The target was a NUDIX hydrolase from Nonomuraea.

Target sequence: MSTPEPFRPHVGVHLILIEAGRVLLLLRANTGFADGSWSVPGGCLDASETLPEGAAREAREELGIVIDPADLTFAGLCHHADPDGQARIGVFFAATRWVGEPVNAEPAKCDKIDWFALDDLPDDVVTYIRTGIDAYQHDQAFSLDGWQAQHIA

Starting binder sequence: SSSSRYTVEYEQKGRRVERSVTASLPREDIELLEELIEALEYLIERFPDQDDEFVQLFRKMIEAFRRMIEELRS

Here is the predicted structure of the unmutated complex.
Amino acid sequence: MSTPEPFRPHVGVHLILIEAGRVLLLLRANTGFADGSWSVPGGCLDASETLPEGAAREAREELGIVIDPADLTFAGLCHHADPDGQARIGVFFAATRWVGEPVNAEPAKCDKIDWFALDDLPDDVVTYIRTGIDAYQHDQAFSLDGWQAQHIA
Amino acid sequence: SSSSRYTVEYEQKGRRVERSVTASLPREDIELLEELIEALEYLIERFPDQDDEFVQLFRKMIEAFRRMIEELRS
């Protein structure tokens, strides 16, 4: 008889790549969620990797760059709810160095990549991504997103 | 709703970093904080080295959330 499944939250890793005061964003396409909105590089954590390893893997897959996991710094944790109320954990990392030049390495799911000044992000950033970037800029290790629609604030 | 503010202090890349953990949580959100603690414990288990700086950071966040729960229940 098997034991019950342990609690396993949905965990995403997200990268705040910074160069000359700007952050790299990706325009989502054909993903089935928030298509047409800007996001940061990232994705779901795989079963056999640590958080920094997962972030580095996503950078290679989506941008074709190599980030040493030891060069990643913790930028924040966002506990967010999607419209269905499903809770998700977004772990954000920051990096200022890597090998290679970022390119759109997954064009089937990304229309383009571009750099934006941190104080002038586009209006159409995925909401929990904007929340995570804003928390990082304000030295907050933790943020919530999507729960306010369920509570009168 | 109530607002609680705690700090997490850790070393990253040879620098001392101090970050806030701030949440504006209504009273019924104790269950949300408990879920967060469970999630952080899950993430900690994924690290093979329990002396890893991210594990230590996550443990400090768990402490902050536990203090928030105590404050909300008092």

All structures and outcomes below came from computational prediction, and none was measured in an experiment.

## Step 1: position 46

Replacement of R with M at position 46, in the binder's first helix, left the modelled interface essentially unchanged. R46 had hydrogen-bonded to the backbone of target D46 and A47, whereas methionine rested against target L45. The nonpolar contact may have offset the lost bonds. The starting design remained the parent sequence.

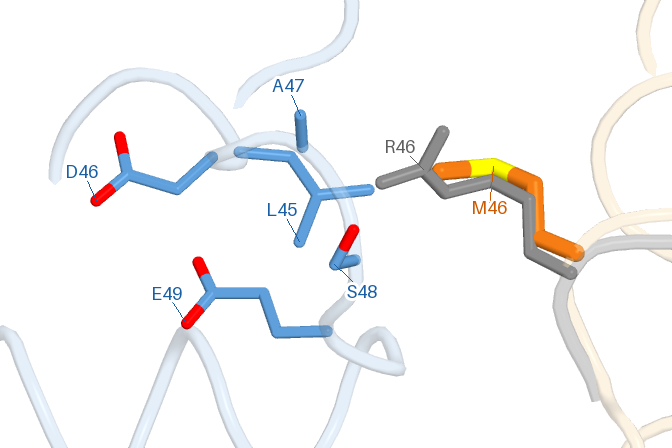
R to M at position 46 near target L45, D46 and A47, with the old side chain gray, the new one orange and target residues blue. Dashes in these pictures mark polar contacts in a single prediction; the text counts only contacts that most of the models share.

## Step 2: positions 19, 25 and 57

The modelled interface deteriorated sharply with R to S at position 19, L to A at position 25 and L to N at position 57. In the binder's second strand, R19 had hydrogen-bonded to the backbone of target F74, A75 and Q140. Loop residue L25 had contacted target L144, and L57, in the second helix, had met target F74. The variant could not be placed reliably on the target, and no single replacement could be blamed. All were discarded.

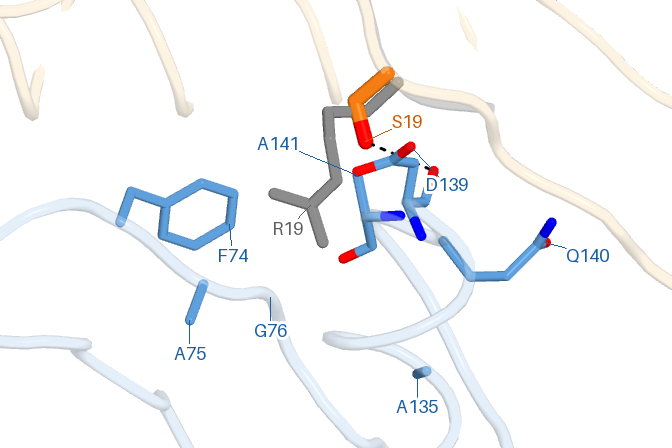
R to S at position 19, with target F74, A75, D139, Q140 and A141.

## Step 3: position 26

P to D at position 26 improved the modelled interface. This loop proline had no consistent contact with the target, and aspartate only grazed target Q150. Elsewhere, binder L36, L40 and M61 gained packing against target L77, while binder S20 lost a hydrogen bond to target D139. The benefit may have been indirect, with removal of proline's backbone constraint letting the helices settle differently. D26 entered the parent sequence.

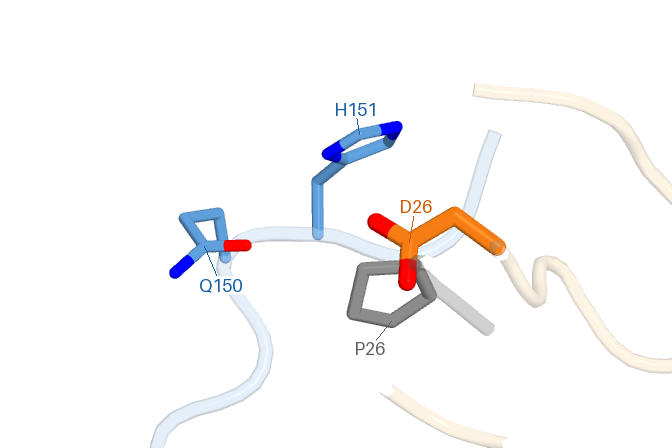
P to D at position 26, with target Q150 and H151.

## Step 4: position 43

With L to Q at position 43, in the first helix, the modelled interface improved. Leucine had packed against target V11, whereas glutamine lay against target L51. Binder L36 shifted from target L77 to I89, and binder F58 and F65 gained contacts with target F74 and L77, respectively, although some other packing was lost. Glutamine's unbranched chain and polar tip may have suited the border of this hydrophobic surface. Q43 was carried forward.

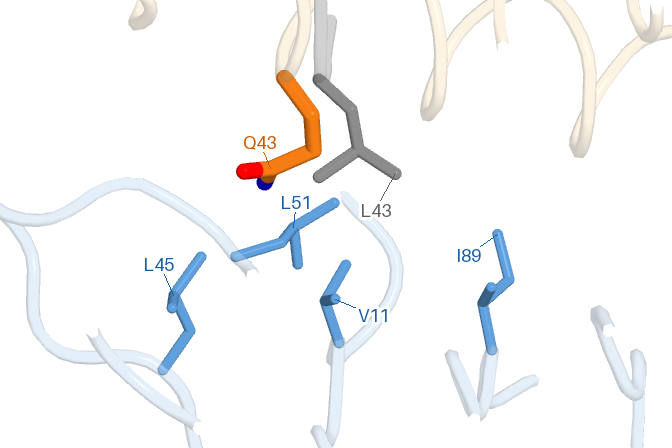
L to Q at position 43, with target V11, L45, L51 and I89.

## Step 5: position 19

A large deterioration of the modelled interface followed Y in place of R at position 19. Arginine had formed a salt bridge with target D139 and hydrogen bonds to the backbone of target A75 and Q140. Tyrosine lost these, instead bonding to the backbone of target F74 and packing against F74 and A141. A neutral ring apparently could not substitute for a charged group able to donate hydrogen bonds in several directions. The parent sequence kept R19.

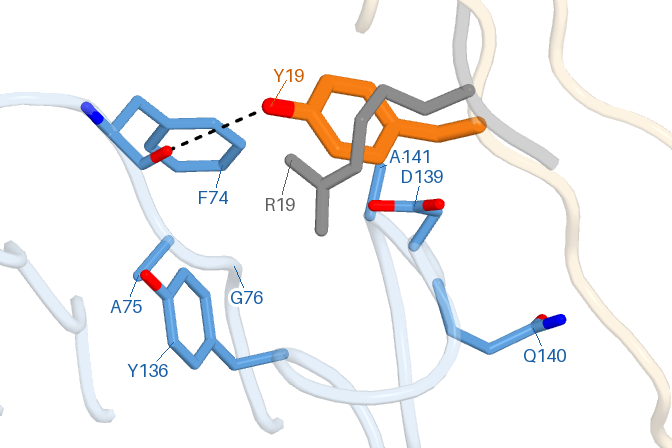
R to Y at position 19, with target F74, A75, D139, Q140 and A141.

## Step 6: position 29

Replacing D with L at position 29, in the first helix, made the modelled interface deteriorate. Aspartate had no stable target contact, and leucine merely brushed target L144. The contacts did not explain the decline, though a largely exposed hydrophobic side chain may have been unfavorable. D29 was retained.

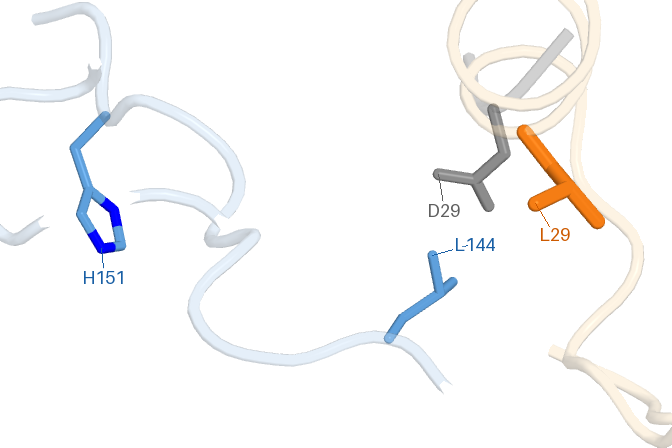
D to L at position 29, with target L144 and H151.

## Step 7: positions 23 and 39

Together, A to V at position 23 and A to F at position 39 improved the modelled interface. In the second strand, A23 had made no lasting contact, but valine reached target F142 and L144. In the first helix, A39 had touched target P9, whereas phenylalanine packed against target V11, L51, I89 and V91. Both larger side chains probably filled space over hydrophobic surface, but their contributions were not separated. Both joined the parent sequence.

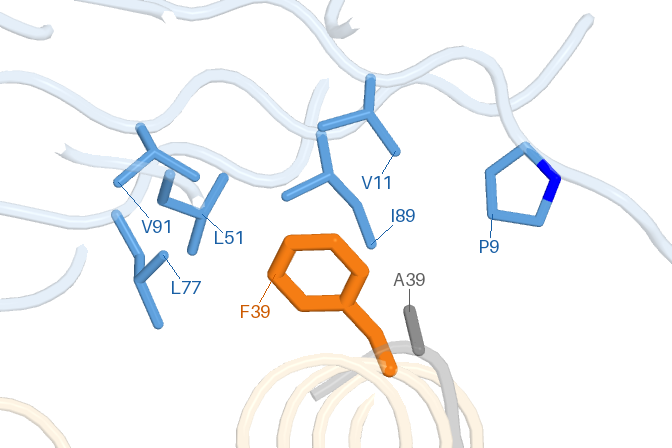
A to F at position 39, with target V11, L51, I89 and V91.

## Step 8: position 10

The modelled interface deteriorated after Y to W at position 10, in the binder's first strand. Tryptophan packed against target F74, which tyrosine had only skimmed. However, binder Q12 switched its hydrogen bond from the backbone of target F74 to that of L72, and binder D29 lost contact with target H151. The larger ring may have displaced its neighbors, and it was not kept.

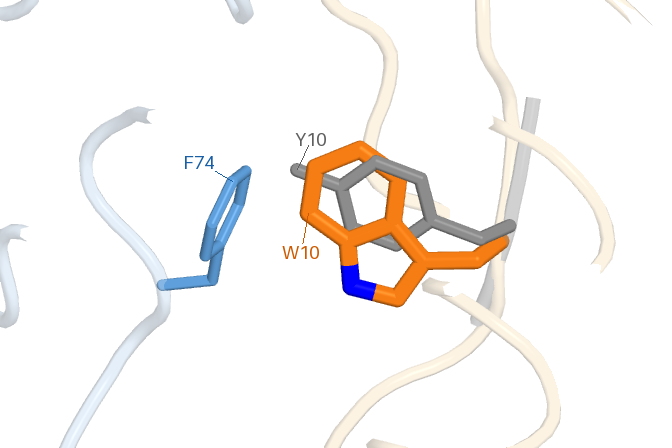
Y to W at position 10, with target F74.

## Step 9: position 26

D to E at position 26 made no appreciable difference to the modelled interface. Neither acidic side chain engaged the target consistently, in keeping with an indirect role for this loop position. The parent sequence kept D26.

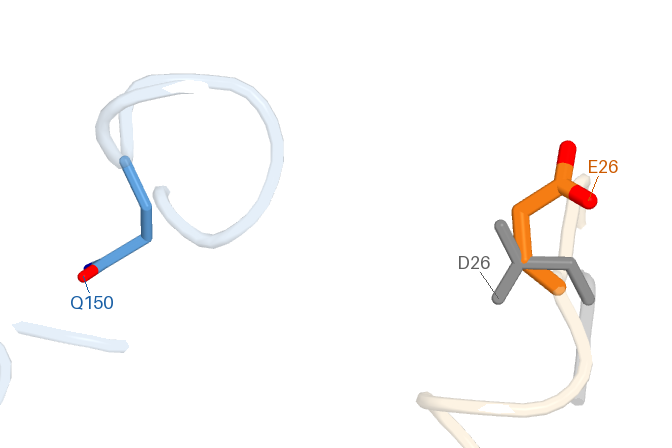
D to E at position 26, with target Q150.

## Step 10: positions 12, 19 and 21

Combining Q to H at position 12, R to I at position 19 and V to I at position 21 caused the modelled interface to deteriorate. In the first strand, H12 stayed against target T73 but lacked glutamine's hydrogen bond to the target F74 backbone. I19 packed against target F74 and A141 without arginine's salt bridge or hydrogen bonds. I21, like valine, contacted target F142. Loss of R19 was a plausible cause given step 5, but was not isolated here. None was carried forward.

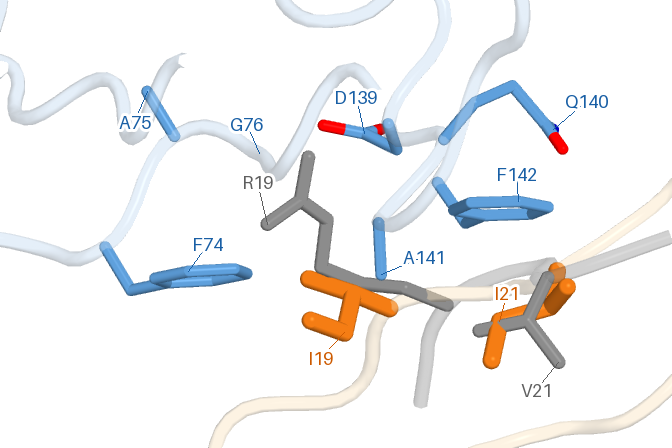
R to I at position 19 and V to I at position 21, with target F74, D139, A141 and F142.

## Step 11: position 57

L to Y at position 57 led to a marked deterioration of the modelled interface. Tyrosine still packed against target F74, but binder M61 lost its contact with that residue and binder Q12 lost its hydrogen bond to the F74 backbone. The bulkier ring probably crowded this site. L57 stayed in place.

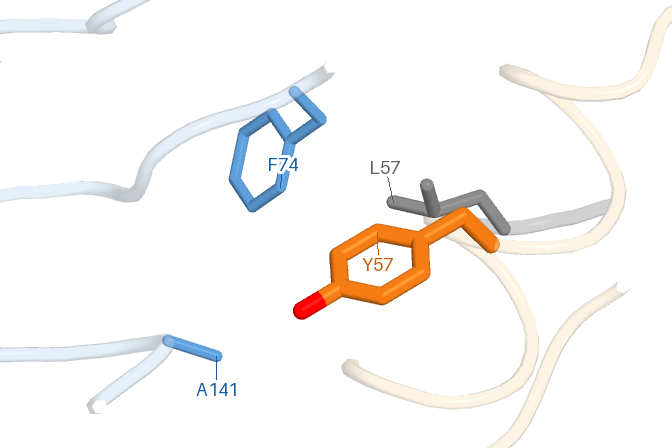
L to Y at position 57, with target F74 and A141.

## Step 12: position 43

When Q was replaced with Y at position 43, the modelled interface deteriorated. Both residues contacted target L51, so the ring added no new partner. Some contacts were gained elsewhere, but binder R19 lost its hydrogen bond to target F74, and binder V23 lost its packing against target F142. A rigid side chain may have altered how the binder sat on the target. Q43 was retained.

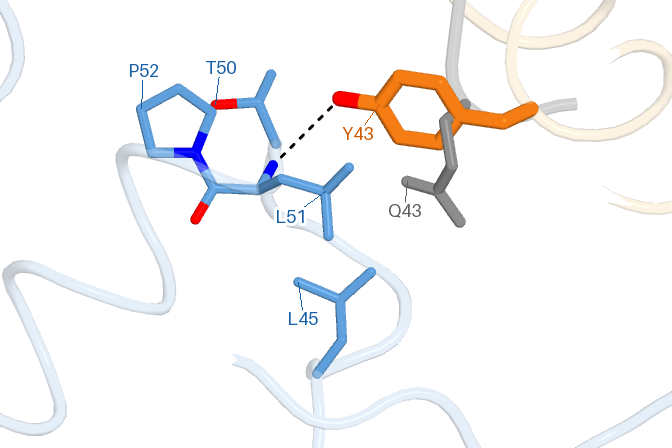
Q to Y at position 43, with target L45, T50, L51 and P52.

## Step 13: position 57

On its own, N in place of L at position 57 made the modelled interface deteriorate sharply. Asparagine scarcely reached target F74, against which leucine had packed, and binder M61 lost contact with target L77. This replacement may therefore have contributed to the result of step 2. With step 11, it suggested a need for a medium-sized nonpolar side chain. The parent sequence was unchanged.

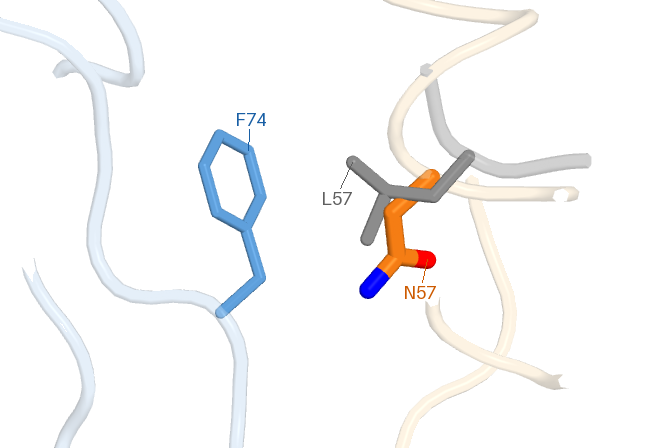
L to N at position 57, with target F74.

## Step 14: positions 21, 35 and 46

The modelled interface improved with V to M at position 21, E to K at position 35 and R to K at position 46. M21 kept valine's contact with target F142 and extended to A141. In the first helix, K35 gave up glutamate's hydrogen bond and packing with target H79 and only grazed target F7. R46 had bonded to the backbone of target D46 and E49, whereas K46 bonded to that of A47 and E49 and packed against T50. Binder T22 also gained hydrogen bonds to target Q140. The added contacts may have outweighed the losses, but no replacement could be credited individually. All entered the parent sequence.

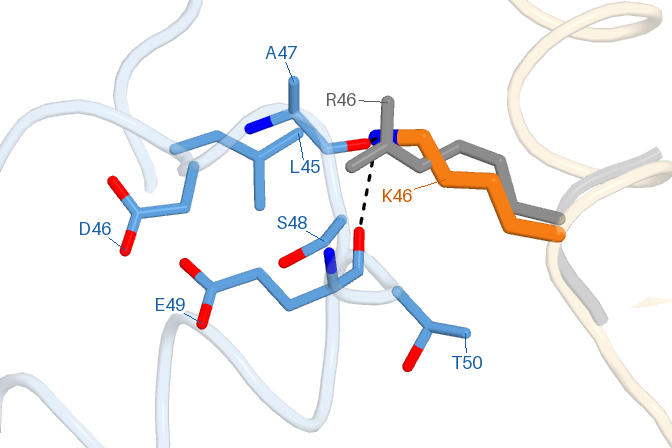
R to K at position 46, with target D46, A47, E49 and T50.

## Step 15: position 58

After F to Y at position 58, in the second helix, the modelled interface deteriorated. Phenylalanine had packed against target L51 and F74, while tyrosine kept only L51. The added hydroxyl was probably ill suited to these nonpolar surroundings, and F58 was retained.

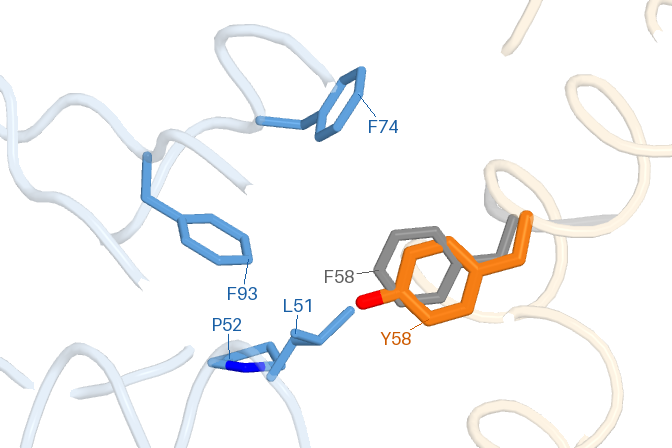
F to Y at position 58, with target L51, P52, F74 and F93.

## Step 16: position 43

Q to L at position 43 produced a large deterioration of the modelled interface. The restored leucine made only marginal contact with target L51, where glutamine had packed. Binder F39 also lost target L51, and binder L36 lost target I89. The result agreed with step 4 and suggested that branched leucine fitted poorly beside F39. The parent sequence kept Q43.

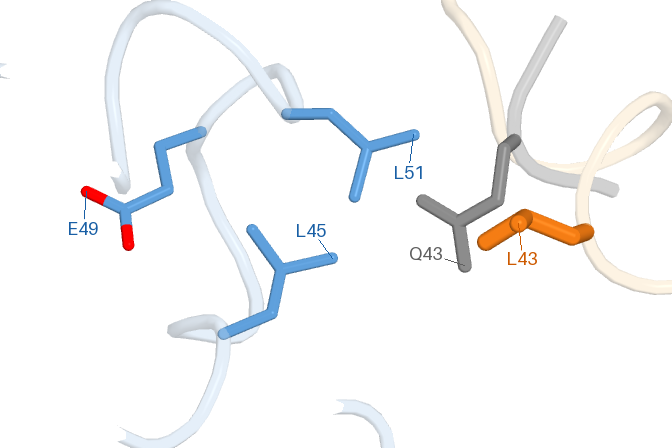
Q to L at position 43, with target L45, E49 and L51.

## Final design

The best design was the parent sequence established in step 14, carrying M21, V23, D26, K35, F39, Q43 and K46. Its modelled interface was confidently predicted and greatly improved over that of the starting design.

Final binder sequence: SSSSRYTVEYEQKGRRVERSMTVSLDREDIELLEKLIEFLEYQIEKFPDQDDEFVQLFRKMIEAFRRMIEELRS

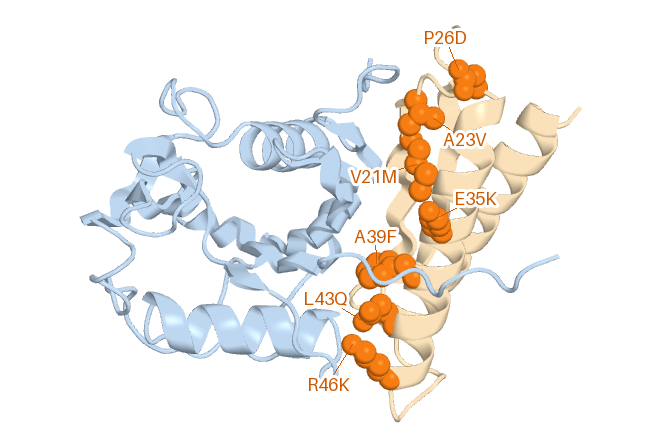
The final complex, with the target pale blue, the binder pale orange and side chains that differ from the start shown as orange spheres.

## What the predictions favored

The predictions favored hydrophobic cover of the target surface formed by V11, L51, F74, I89, V91 and F142. Binder L57 and F58 met target F74, supported by F54 and M61. Binder F39 covered the cluster around target V11 and I89, while M21, V23, L36 and F65 contacted target F142, although M21, V23 and F39 were introduced only in combinations.

Along the binder's strands, the predictions favored polar anchoring. Arginine at position 19 paired with target D139 and nearby backbone groups, while binder Q12 bonded to target F74, and binder S20 and T22 to target D139 through A141. At the margins, glutamine was preferred at binder position 43, either acidic residue served at position 26, and position 46 appeared tolerant of different long side chains.

The changes to avoid, by these predictions, were removal of R19, tyrosine or asparagine at position 57, a hydroxyl on F58, leucine or tyrosine at position 43, tryptophan at position 10 and leucine at position 29. Added bulk appeared useful only where there was hydrophobic space to fill without disturbing neighboring contacts.